# Side-chain substitutions in a minibinder against a bacterial response regulator

## Target and starting design

The target was a bacterial DNA-binding response regulator. Its binding site comprised the exposed face of a helix, the loop that followed it and the edge of a neighbouring sheet.

Target sequence: MRVLVIEDNRDLQANIARFLEPDFQLDFASTGPEGLALALGHPYDVIVLDVMLPGMSGLEVCERYRQVAPRLVPILMLTARDTLDDKEAGFQAGADDYLVKPFSLRELRWRLEALARRPVPPSGRKLSRGGLTLEPESGHTQWGGRSVRLNRTEALMLRWLMEAAPEAVPATTLAQRLWGDEAPESSALRTHIYALRKALAGLGLDDAITTLRNEGYRLDAR

The starting design was a 91-residue minibinder: MPRRPDSFTFRIRIDLDDDDDDLFQAGLYLFVQLLQDEGLNVSIDLDDDGVLTITFSSSDNSDYVEDFKEFMKRFVKPYRRRRRRRRRRRR

All structures and binding outcomes described here came from computation, and none was measured experimentally.

The binder's first helix lay along the target's Pro33 to Gly41. Its second helix crossed the target's Glu34, Ala37 and Leu38 and continued to His42 and Pro43 in the loop and Gln25 and Asp27 on a strand. Each trial made substitutions in the binder and was compared with the incumbent, the best design up to that point.

## The target's helix and adjoining loop

Trial 1 put leucine in place of Phe24 and phenylalanine in place of Leu30, and the pair was predicted to be damaging. Position 24 kept its backbone hydrogen bond to the target's Gly41, which needs no particular side chain, but stopped packing against His42. Phe30 met the same target residues as the leucine had, Leu36 and Leu40. Elsewhere, one contact formed and two disappeared. The lost ring at position 24 and the added bulk at position 30 were both plausible causes.

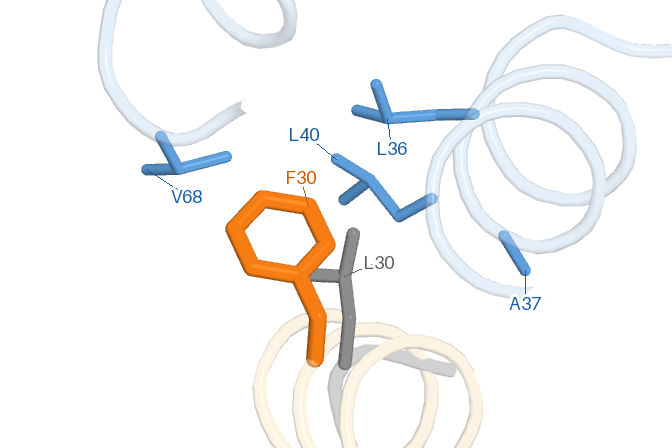
Phenylalanine in place of Leu30 near the target's Leu36, Ala37, Leu40 and Val68, with the old side chain gray, the new one orange and target residues blue. In every panel, a dashed line is a polar contact in that particular model; the text counts only contacts that most of the models share.

Trial 2 combined histidine in place of Leu23 with glutamine in place of Phe71, and was predicted to be severely damaging. The variant could not be placed reliably on the target. Leu23 had rested on the target's Gly41 and Pro70, and Phe71 on its Glu34. Both substitutions made hydrophobic contact positions more polar, and their effects could not be separated.

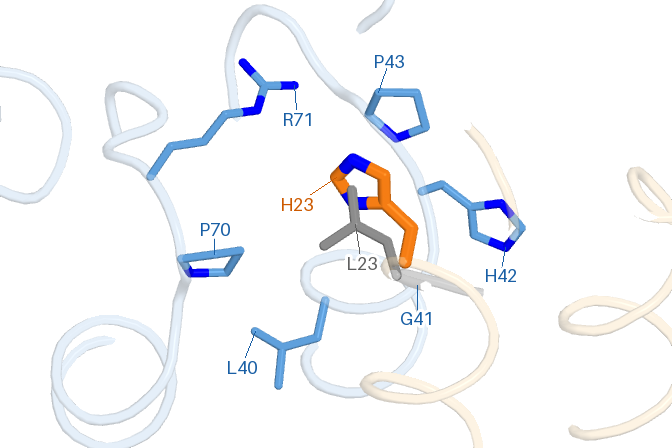
Histidine in place of Leu23, with the target's Leu40 to Pro43, Pro70 and Arg71.

In trial 3, valine in place of Arg82 was predicted to be severely damaging on its own, and the binding geometry became uncertain. The arginine had hydrogen-bonded to the target's His42 and lain against Pro43. Valine was probably too short to reach this loop, and its β-branched side chain is also a poor fit for a helix.

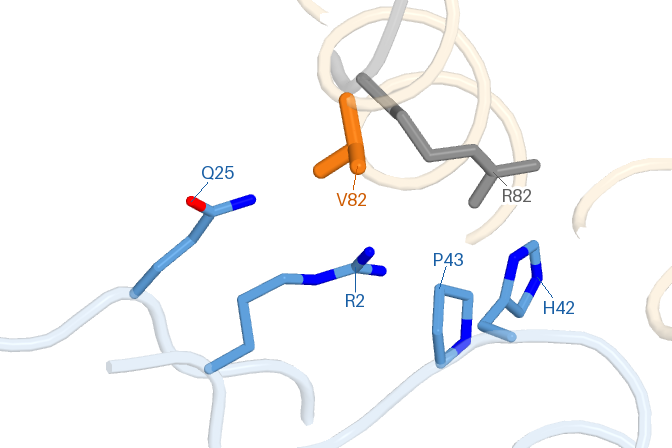
Valine in place of Arg82, overlaid on the earlier design's pose, with the target's Arg2, Gln25, His42 and Pro43.

Glutamate in place of Leu34 and leucine in place of Phe75, tested together in trial 4, were predicted to be damaging. No dependable model of the complex emerged. Leu34 had covered the target's Pro33, while Phe75 had spanned its Ala37, Leu38 and Gly41. A charge against the proline or a smaller side chain over that nonpolar patch could each have been responsible.

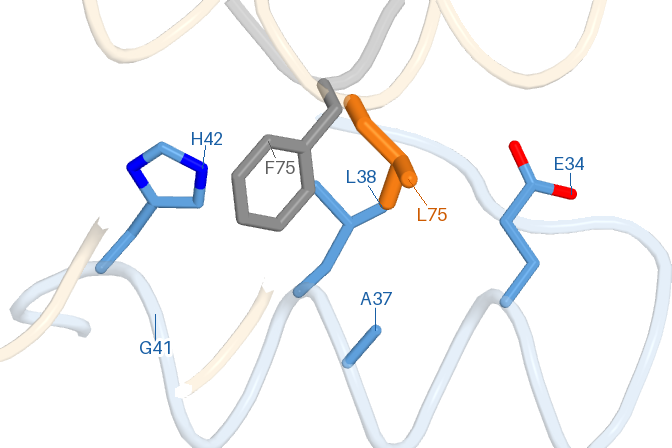
Leucine in place of Phe75, with the target's Glu34, Ala37, Leu38, Gly41 and His42.

## The loop and the sheet edge

Trial 5 introduced phenylalanine in place of Arg82, which was predicted to be advantageous and gave a new incumbent. The ring gave up the hydrogen bond to the target's His42, kept the contact with Pro43 and added one with Arg2. The binder's Arg81 stopped packing against the target's Gln25. Taken with the valine result, this suggested that position 82 needed reach and surface area more than a hydrogen bond. Removing a positive charge near the target's Arg2 may also have helped.

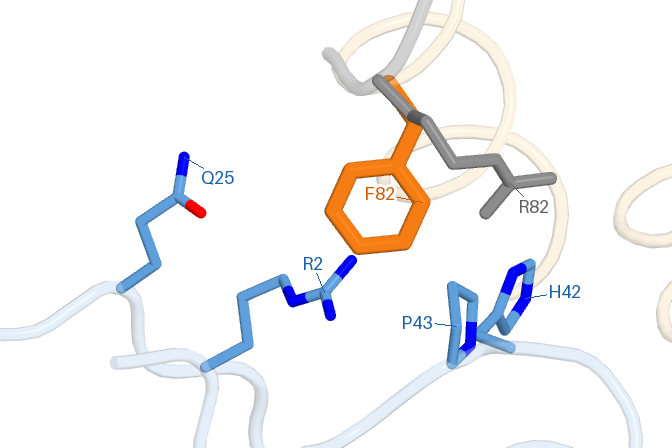
Phenylalanine in place of Arg82, with the target's Arg2, Gln25, His42 and Pro43.

Arginine in place of Leu23, in trial 6, was predicted to be tolerated without net gain, so the incumbent stayed. The leucine had touched the target's Gly41, Pro43 and Pro70. Arginine exchanged Pro70 for His42 and brought its charge close to the target's Arg71. The backbone hydrogen bond from the binder's Phe24 was lost, as was the contact of its Phe82 with the target's Pro43. The contacts did not explain why these losses cost so little.

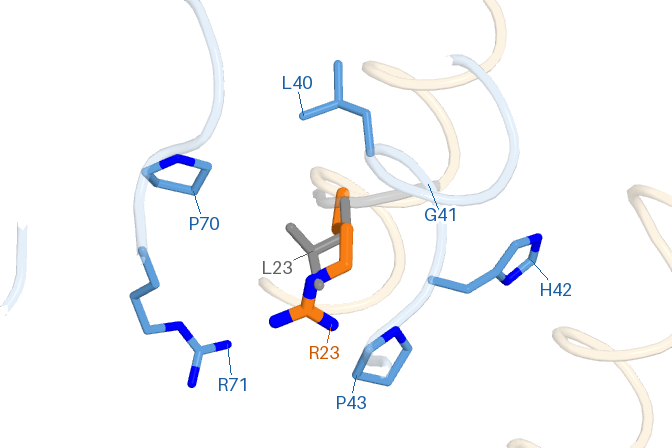
Arginine in place of Leu23, with the target's Leu40 to Pro43, Pro70 and Arg71.

Trial 7 paired leucine in place of Val51 with glutamate in place of Arg85. The combination was predicted to be advantageous, and both were carried forward. Arg85 had only packed against the target's Gln25, whereas the glutamate hydrogen-bonded to it and formed a salt bridge with Arg2. The binder's Arg81 also gained a hydrogen bond to that glutamine. Position 51, on a binder strand, had no persistent target contact in either form. Charge complementarity was the likelier explanation, although an effect of Leu51 on the fold could not be excluded.

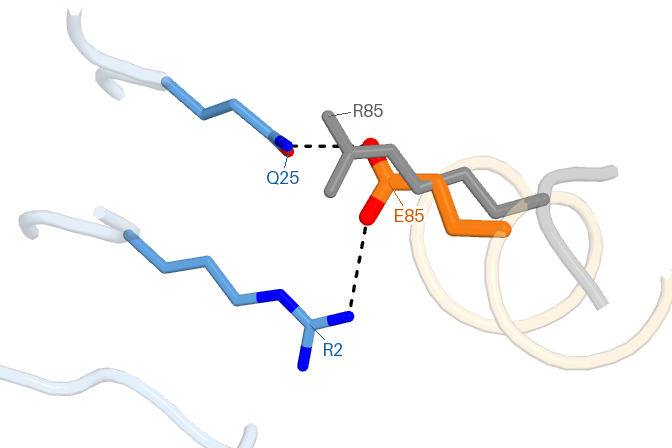
Glutamate in place of Arg85, with the target's Arg2 and Gln25.

## Around the target's Glu34 and Asp27

With histidine in place of Arg74, trial 8 was predicted to be neutral and was not adopted. The salt bridge to the target's Glu34 gave way to packing against that residue and a hydrogen bond to the backbone of Phe28. The salt bridge therefore appeared replaceable when other contacts compensated.

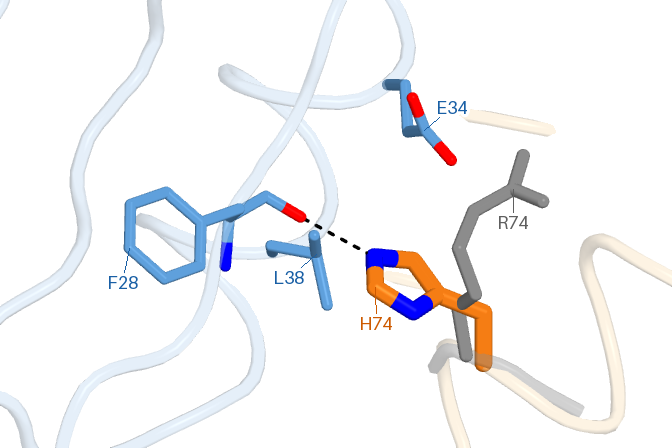
Histidine in place of Arg74, with the target's Phe28, Glu34 and Leu38.

Trial 9 used methionine in place of Phe31 and lysine in place of Arg74, a pairing predicted to be severely damaging. The phenylalanine had covered the target's Pro33, Glu34 and Ala37, but methionine only grazed Ala37. The binder's Ala26 also lost contact with the target's Leu40. Lysine preserved the salt bridge to the target's Glu34 and added a hydrogen bond to its Phe28 backbone. Loss of the broad, rigid ring at position 31 was thus the more probable cause, though it was not tested alone.

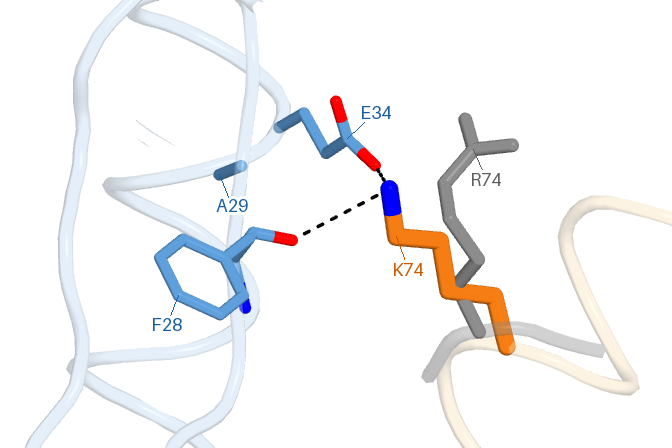
Lysine in place of Arg74, with the target's Phe28, Ala29 and Glu34.

In trial 10, asparagine in place of Phe71 together with leucine in place of Arg81 was predicted to be severely damaging, leaving no trustworthy bound arrangement. Phe71 had packed against the target's Glu34, and Arg81 had made a salt bridge to Asp27 and a hydrogen bond to Gln25. Leucine could supply neither polar interaction. As in trial 2, a polar amide at position 71 accompanied a large predicted loss, but a second substitution again obscured its role.

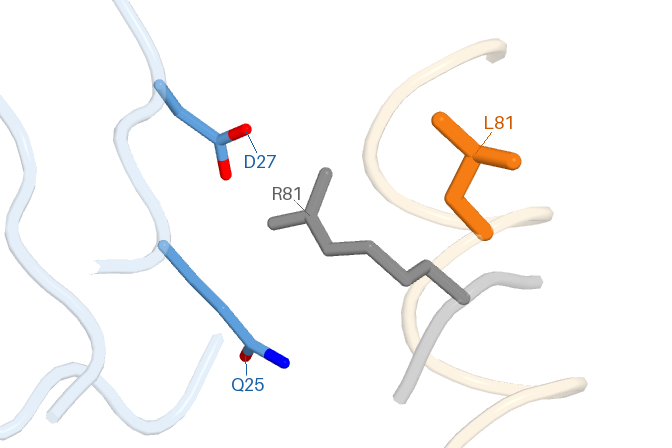
Leucine in place of Arg81, with the target's Gln25 and Asp27.

Tyrosine in place of Phe31 and isoleucine in place of Pro78 made up trial 11, which was predicted to be advantageous and became the incumbent. Both kept their target partners: Pro33, Glu34 and Ala37 for Tyr31, and Asp27 and His42 for Ile78. The binder's Phe71 gained contacts with the target's Ala37 and Leu38, while its Arg81 lost the hydrogen bond to Gln25. Removing a proline may have regularised the second helix and seated it more closely, and tyrosine preserved the aromatic ring. Neither could be credited individually.

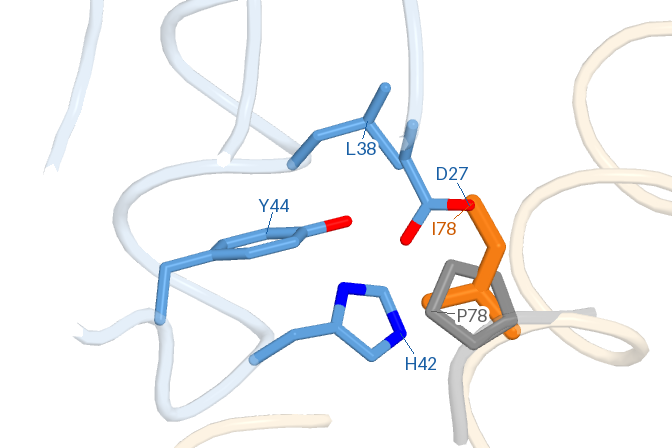
Isoleucine in place of Pro78, with the target's Asp27, Leu38, His42 and Tyr44.

## The interface margins and aromatic contacts

Trial 12, with valine in place of Ile12 and alanine in place of Tyr29, was predicted to be tolerated but did not displace the incumbent. Neither position touched the target consistently before or after, which probably explained the lack of effect. Only the contact between the binder's Leu23 and the target's Pro43 was lost.

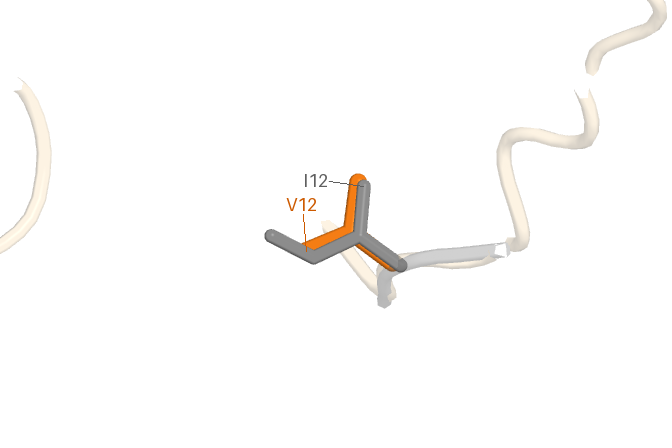
Valine in place of Ile12, with no target residue near enough to be drawn.

Leucine in place of Asp20 and phenylalanine in place of Ala26, in trial 13, were predicted to be neutral overall and were not retained. Asp20 had only brushed the target's Gly41 and Pro43, whereas leucine packed against Pro43. Phe26 kept the alanine's contact with the target's Leu40 and extended to Val68.

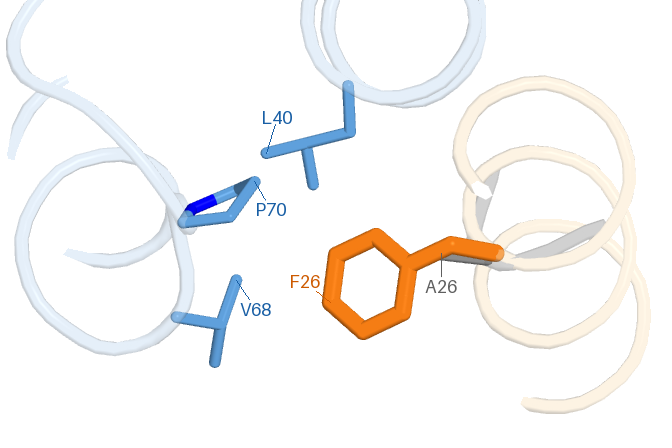
Phenylalanine in place of Ala26, with the target's Leu40, Val68 and Pro70.

Trial 14 tested phenylalanine in place of Ala26 alone, and this was predicted to be damaging. The ring again reached the target's Leu40 and Val68, so the extra contact did not account for the result, although crowding was possible. Comparison with trial 13 suggested that Leu20 had offset the cost, perhaps through its nonpolar contact with the target's Pro43.

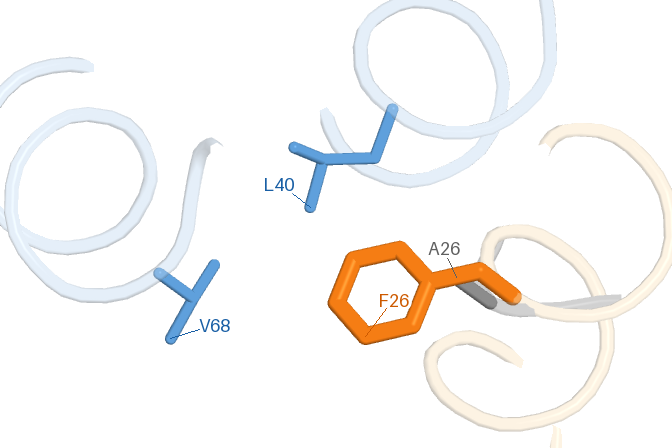
Phenylalanine in place of Ala26, with the target's Leu40 and Val68.

For trial 15, serine in place of Tyr31 and valine in place of Arg74 were jointly predicted to be severely damaging. The binder no longer had a well-defined position. Serine was too small to cover the target's Pro33, Glu34 and Ala37 as tyrosine had. Valine could form neither the arginine's salt bridge nor the side-chain hydrogen bond seen with histidine. Either loss may have contributed.

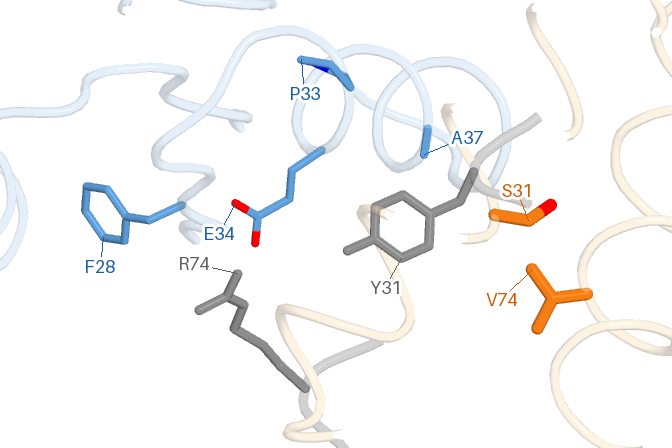
Serine in place of Tyr31 and valine in place of Arg74, with the target's Phe28, Pro33, Glu34 and Ala37.

Trial 16 placed phenylalanine in place of Glu38 and glutamine in place of Phe82. The prediction was that this would be damaging, and the incumbent stood. Phe38 packed against the target's Pro33, which the glutamate had scarcely reached. However, Phe82 had by now engaged the target's Arg2, His42, Pro43 and Tyr44, and glutamine kept only Pro43. The reduced coverage probably outweighed the new contact, in keeping with the other variants at position 82.

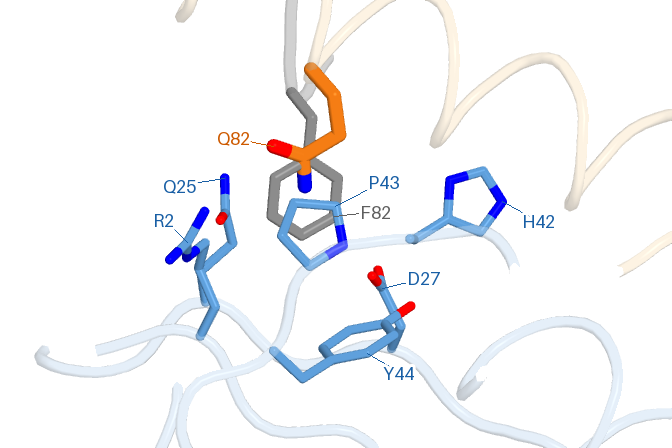
Glutamine in place of Phe82, with the target's Arg2, Gln25, Asp27, His42, Pro43 and Tyr44.

## The final interface and the target's preferences

The best design came from trial 11 and carried Tyr31, Leu51, Ile78, Phe82 and Glu85. It had a confidently modelled interface and was predicted to bind far better than the starting design.

Final sequence: MPRRPDSFTFRIRIDLDDDDDDLFQAGLYLYVQLLQDEGLNVSIDLDDDGLLTITFSSSDNSDYVEDFKEFMKRFVKIYRRFRRERRRRRR

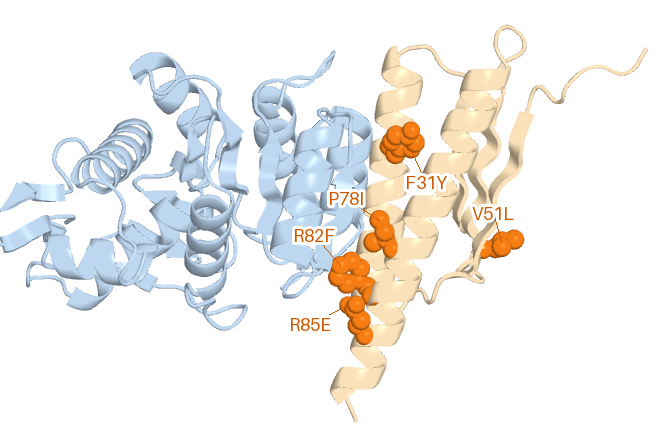
The final complex, with the target pale blue, the binder pale orange and side chains that differ from the start as orange spheres.

The predictions favored broad hydrophobic coverage of the target's helix. This came from an aromatic ring at binder position 31 over the target's Pro33, Glu34 and Ala37, phenylalanines at 71 and 75 over Ala37 and Leu38, and leucines at 30 and 34 near Leu36. Most of this evidence came from paired substitutions. At the target's loop, the clearest preference was for phenylalanine at binder position 82, accompanied by isoleucine at 78 and by backbone hydrogen bonds to the target's Gly41 and His42.

Along the polar edge, the predictions favored complementary side chains. The binder's Arg81 faced the target's Asp27, and arginine or histidine at 74 faced its Glu34. Glutamate at 85 lay near the target's Arg2 and Gln25, although only its hydrogen bond to Gln25 persisted in the final model.

The predictions argued against a short side chain at binder position 82, loss of the rings at 31, 71 and 75, and added bulk at 26 without a compensating change.